# Reading the interface of a helical minibinder, one mutation at a time

The starting design was an 80-residue minibinder that laid its first and third helices against a mostly helical surface of its target, a Solanoideae protein containing a bifunctional inhibitor/plant lipid transfer protein/seed storage helical domain.

Target sequence: MIWSMVLVVILYGNWEIKIVKGEVSESICREERRIGKKACMSVLVGMNPSAECCERARVTHEECFCPIITPKLAAILNPKRIIRLIQGCGRTVPRNFKCGSITTPP

Starting design: SPEEEEFEFMIDLADVLLPRLKELRAKQGDIDSEQVLKDMDIVKEIAKKGLRGELTEPEIVEMFTRGLRIVDTINAIAAQ

Predicted starting complex, target first:
């Protein structure tokens, strides 16, 4: 019992240090995807990102959203526009980075 | 599951697109939207079926084909 509490504290205390761990649980990823979808869905239909959408773009873990980007979903997204908007929100987008079925520009 | 999230995404996309279409109609006058509204309804019905059970491959293709057409059409109208 104490060990379970210690593990939770260690994991939550270090989850913001992505370089050291790099692992995010599926329950955290599902919640990040839910929040991001709610905040940013309007962007897919031609609207500018809200401040909340930009916050989600800055903090969401790529290992949580990249695996769900299938070829079919990528076709519905406007990847070039979405990447440009994410950069405008202050998130660094690596060049030539494969995120599911899309690859970021050179 | 990833498939359930995909079906939920398609339902939510259609629900966000409807107010966007209404906004565009208000700004640009009467826009022929009959096909887009039909596509939205069909996409939602197929996605709801997917949440209840498996879809056939033709149904999956239809859902994404109509979904892409909705997004392309609305964004084309917004670019005018």

On binder helix 1, Phe9, Met10, Leu13, Val16 and Leu17 met a largely hydrophobic patch that included the target's Met41, Leu44, Val45, Leu73 and Ile76. The binder's Glu5 and Asp12 formed salt bridges, and its Arg20 hydrogen-bonded to the target backbone. Helix 3 contributed Phe64, Leu68 and Asn75.

All structures, gains, losses and neutral effects described here were computed, not measured. Each step was compared with the reference, the best design up to that point.

## 1. V71L

Val71, on binder helix 3, only grazed the target's Leu44 and Ile76. Leucine here gave a far poorer predicted binder, with no reliable placement on the target. One extra carbon may have been more than the space allowed: light contact need not mean spare room.

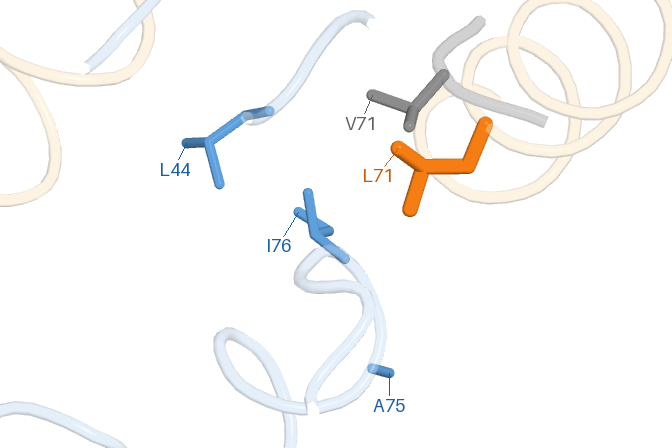
V71L overlaid on the reference pose, with the old side chain in gray, the new one in orange and target Leu44, Ala75 and Ile76 in blue. The close-ups each come from a single predicted structure, whose polar contacts are dashed; the text counts only contacts that most of the models share.

## 2. F9L

Phe9, on binder helix 1, nestled among target Lys37, Met41, Leu44 and Leu73. The mutation to leucine was computed to be strongly unfavorable, and the binding geometry became uncertain. Leucine is also hydrophobic, so the size and flat shape of the ring probably mattered.

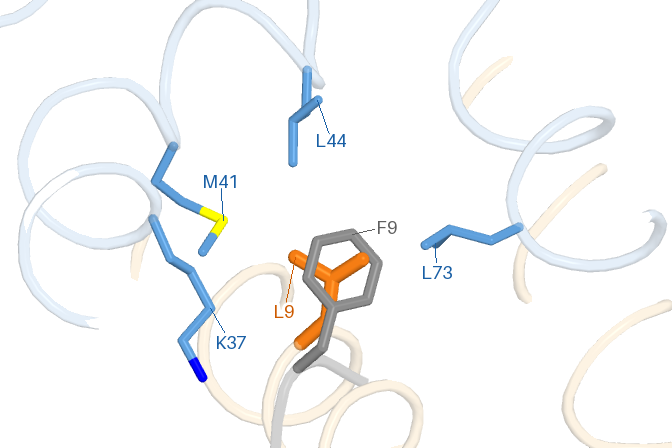
F9L with target Lys37, Met41, Leu44 and Leu73.

## 3. N75D

Asn75, on binder helix 3, hydrogen-bonded to the backbone of Gly46 in a target loop. With aspartate, the design was much less likely to bind, by the model, and no dependable complex emerged. The two side chains are similar in shape, which suggests that a negative charge was poorly tolerated near the target's backbone carbonyls.

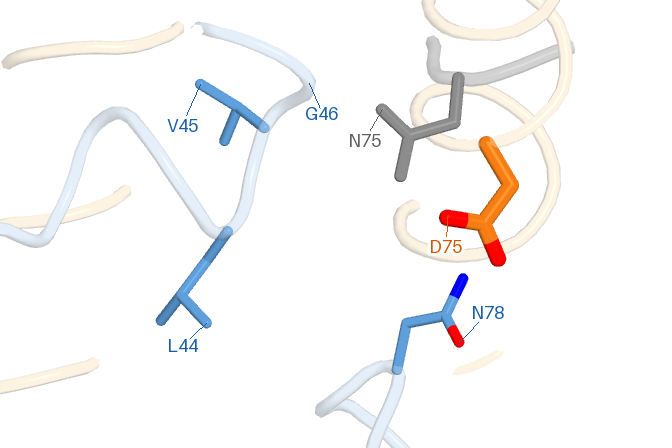
N75D overlaid on the reference pose, beside target Leu44, Val45, Gly46 and Asn78.

## 4. L13D

Leu13, on binder helix 1, rested against target Met41. Aspartate was expected to reduce affinity sharply, and the variant could not be positioned with confidence. Burying a carboxylate strips away its water, a cost that this nonpolar surface probably could not repay.

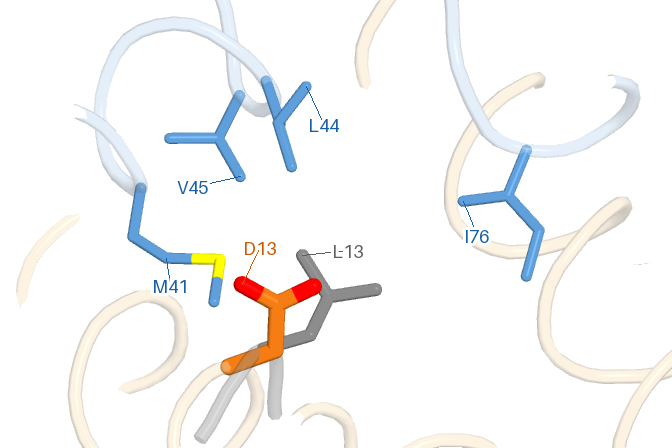
L13D overlaid on the reference pose, with target Met41, Leu44, Val45 and Ile76.

## 5. F9K

Lysine replaced the binder's Phe9 ring, which lay against target Lys37, Met41, Leu44 and Leu73. The result was a much poorer predicted binder, without a well-defined pose. As with leucine, losing the ring was the likely problem, perhaps compounded by a positive charge near target Lys37.

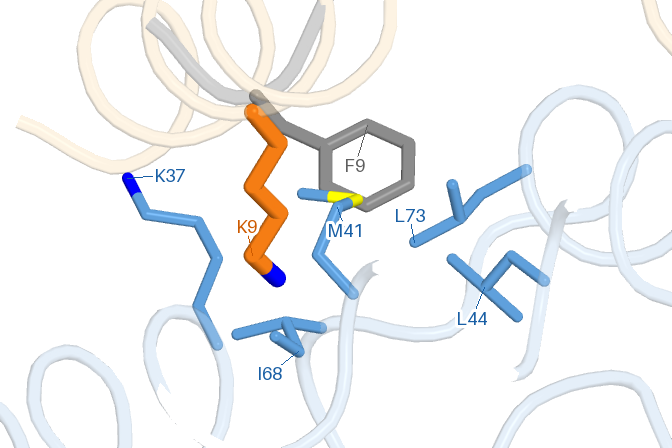
F9K overlaid on the reference pose, among target Lys37, Met41, Leu44, Ile68 and Leu73.

## 6. F64A

Phe64, on binder helix 3, leaned on target Lys72 and Ile76. Cutting it back to alanine was computed to be highly unfavorable. No trustworthy arrangement was found, presumably because a methyl group could not cover the surface that the ring had buried.

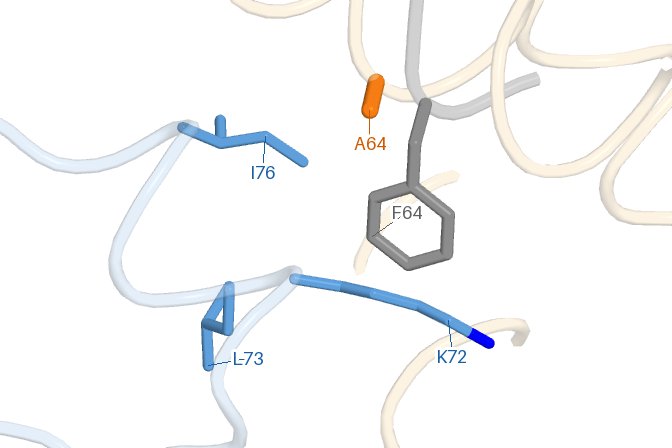
F64A with target Lys72, Leu73 and Ile76.

## 7. F64Q

The same binder ring, next to target Lys72 and Ile76, was exchanged for glutamine. By the model, this variant was far less likely to bind, and its placement was unresolved. Together with alanine, the longer but polar glutamine suggested that the site needed hydrophobic bulk.

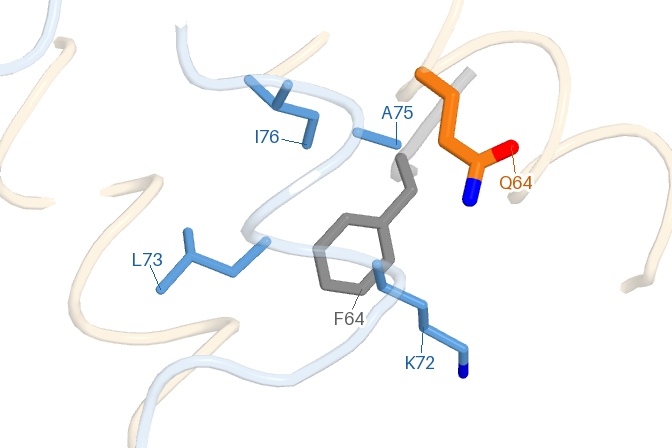
F64Q with target Lys72, Leu73, Ala75 and Ile76.

## 8. V71R

The binder's Val71, in marginal contact with target Leu44 and Ile76, became arginine. This was expected to reduce affinity greatly, and it left no reliable complex to inspect. Crowding would explain both leucine and arginine, with the latter also bringing charge to nonpolar neighbors.

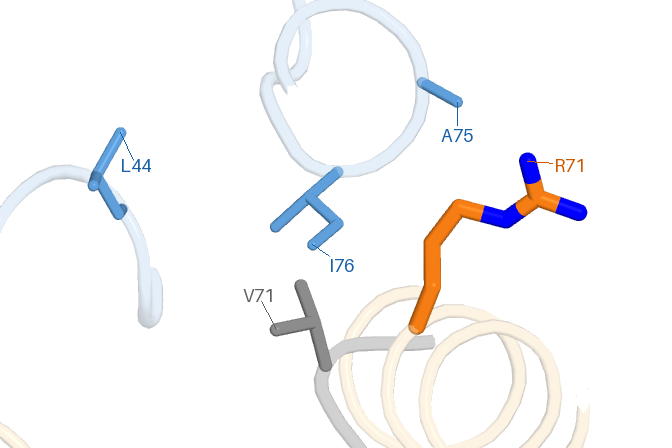
V71R overlaid on the reference pose, near target Leu44, Ala75 and Ile76.

## 9. M10I

Met10, on binder helix 1, lay against target Ile76. Isoleucine produced a far poorer predicted binder whose pose was uncertain. It branches close to the backbone and may not have fitted where flexible methionine did. The starting design remained the reference.

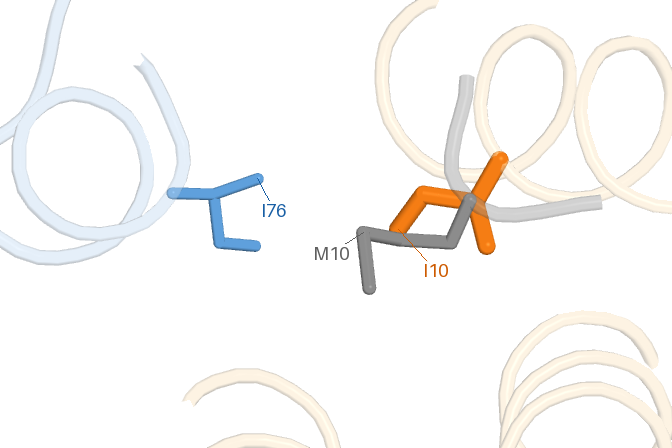
M10I overlaid on the reference pose, next to target Ile76.

## 10. V61D

Val61, on binder helix 3, had no consistent contact with the target. Aspartate here was computed to be favorable. It formed a salt bridge with target Lys72, and the gain probably came from adding a charge pair without giving up interface packing. V61D was carried forward as the new reference.

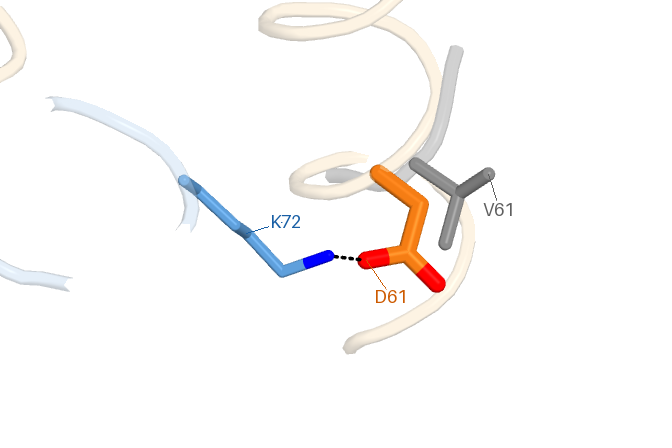
V61D with target Lys72.

## 11. L13V

The binder's Leu13, which pressed against target Met41, was shortened to valine. The variant was less likely to bind, by the model, than the V61D reference and was dropped. Val13 only brushed target Met41 and Leu44. Read alongside L13D, this suggested that the position needed reach as well as nonpolar character.

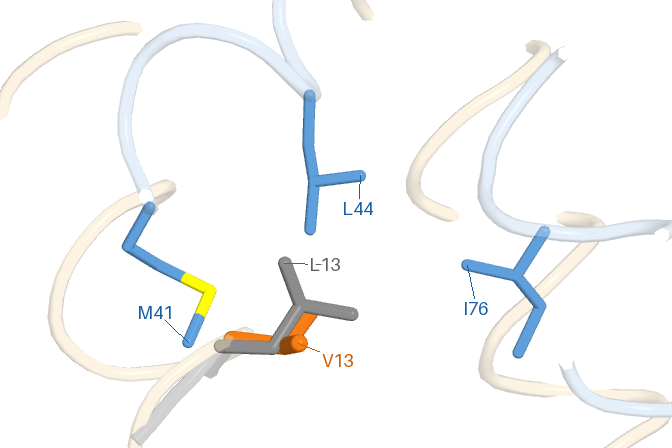
L13V with target Met41, Leu44 and Ile76.

## 12. N75A

In the current reference, the binder's Asn75 hydrogen-bonded to the backbone of target Leu44 and Gly46 and touched Val45. Alanine gave a better predicted binder, making V61D+N75A the reference.

Ala75 kept the Val45 contact without the hydrogen bonds. Elsewhere, binder Phe9 traded target Leu44 for Ile76, while binder Leu17 and Val71 gained contacts with target Met41 and Leu44, respectively. A small side chain may have let the helices settle differently. Since the hydrogen bonds were dispensable, the earlier N75D result more likely reflected the added charge.

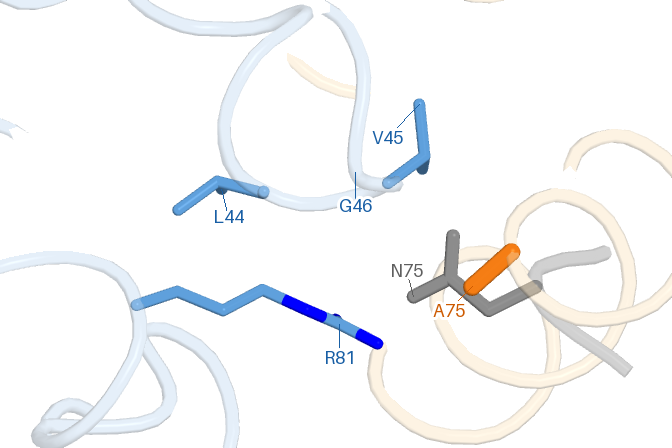
N75A with target Leu44, Val45, Gly46 and Arg81.

## 13. E5D

Glu5, on binder helix 1, formed salt bridges with target Arg30 and Arg33 while lying near the like-charged Glu26. Shortening it to aspartate was computed to be roughly neutral, so the reference stood.

Asp5 kept both bridges, was no longer close to target Glu26 and touched target Ile68. Binder Glu6 gained packing against target Thr70, while binder Phe9 lost target Ile76. Either acid seemed able to serve the arginines, and the other shifts may have canceled out.

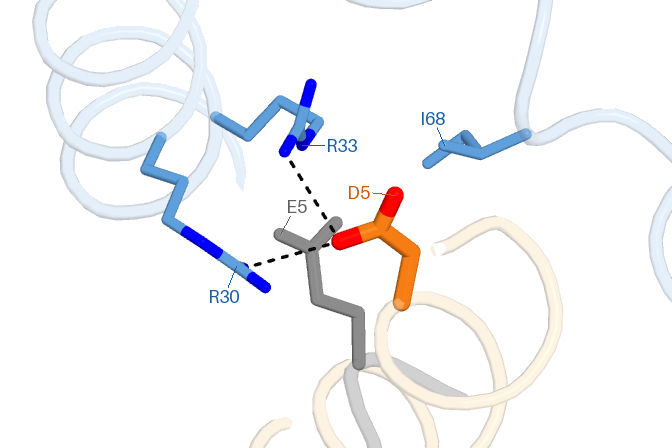
E5D with target Arg30, Arg33 and Ile68.

## 14. L17A

Leu17, on binder helix 1, contacted target Met41 and Val45. Trimming it to alanine was expected to enhance affinity greatly, and L17A+V61D+N75A became the reference.

Ala17 scarcely reached Val45, but binder Phe9 and Leu13 now met target Leu44, and binder Asp12 met target Met41. The binder lost the hydrogen bond from Glu6 to target Thr70, along with the packing of Val71 and Ala75 against target Leu44 and Val45. Leucine may have been propping helix 1 away from its best fit, although this exchange of contacts does not by itself explain so large a gain.

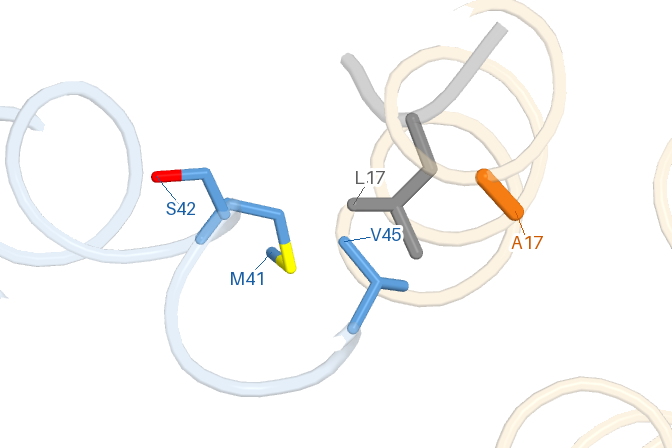
L17A with target Met41, Ser42 and Val45.

## 15. V16Y

Val16, on binder helix 1, sat against target Met41 and Val45. Tyrosine made a poorer predicted binder and was not kept. Tyr16 hydrogen-bonded to the backbone of target Lys38 and touched Met41 and Ser42, but no longer Val45. Binder Asp12 also lost its contact with Met41. The new hydrogen bond apparently did not make up for the disturbed packing.

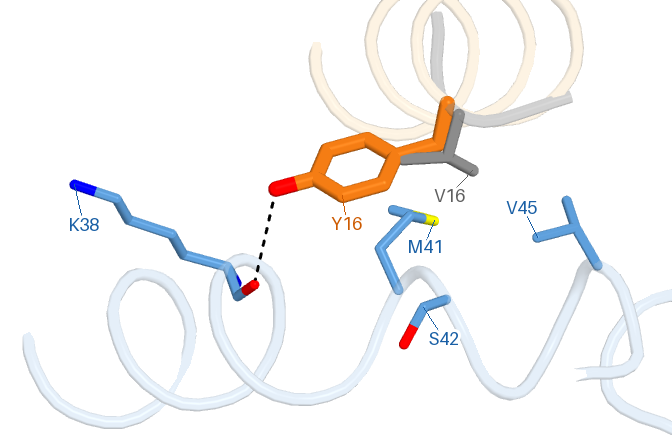
V16Y with target Lys38, Met41, Ser42 and Val45.

## 16. P2L

Pro2, at the start of binder helix 1, made no lasting contact with the target. Leucine was expected to leave affinity about the same, and the reference was retained. Leu2 reached target Ile68, but this peripheral contact was probably too exposed to add much.

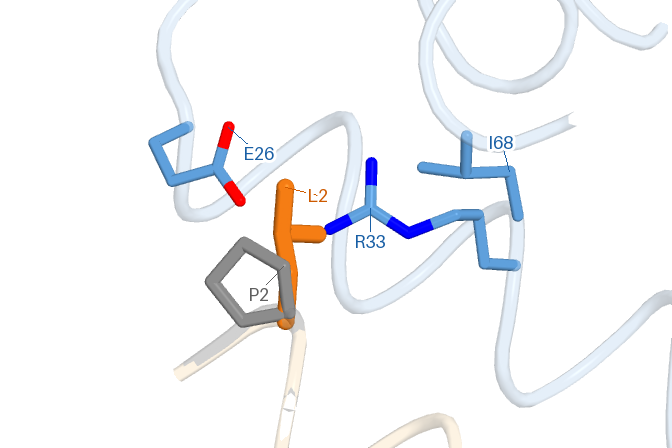
P2L with target Glu26, Arg33 and Ile68.

## The final design and what the target wants

The best design was L17A+V61D+N75A, a far better predicted binder than the start, with a confidently modelled interface.

Final design: SPEEEEFEFMIDLADVALPRLKELRAKQGDIDSEQVLKDMDIVKEIAKKGLRGELTEPEIDEMFTRGLRIVDTIAAIAAQ

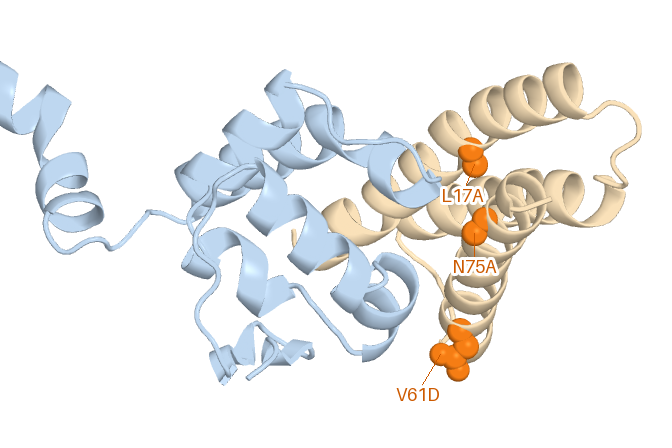
The final complex, with the target in pale blue, the binder in pale orange and the side chains of L17A+V61D+N75A as orange spheres.

The predictions favored a closely fitted hydrophobic center over target Met41, Leu44, Val45, Leu73 and Ile76. On the binder, that meant aromatic rings at Phe9 and Phe64, a flexible chain at Met10, the reach of Leu13, and compact valines at 16 and 71. Alanine was preferred at binder positions 17 and 75, even though the larger original residues touched more of the target.

Around that center, the favored design paired acids with the target's basic residues: binder Glu5 with Arg33, Asp12 with Lys37, and Glu57 and Asp61 with Lys72. Only Asp61 had its benefit isolated, and either acid served at position 5. Binder Arg20, Leu68 and Ile74 also contacted the target but were never varied.

The predictions argued against replacing either ring with a smaller or polar group, placing isoleucine at 10 or valine at 13, adding bulk at 16 or 71, and introducing charge at 9, 13, 71 or 75. Overall, they favored side chains sized to their sites, with complementary charges at the rim.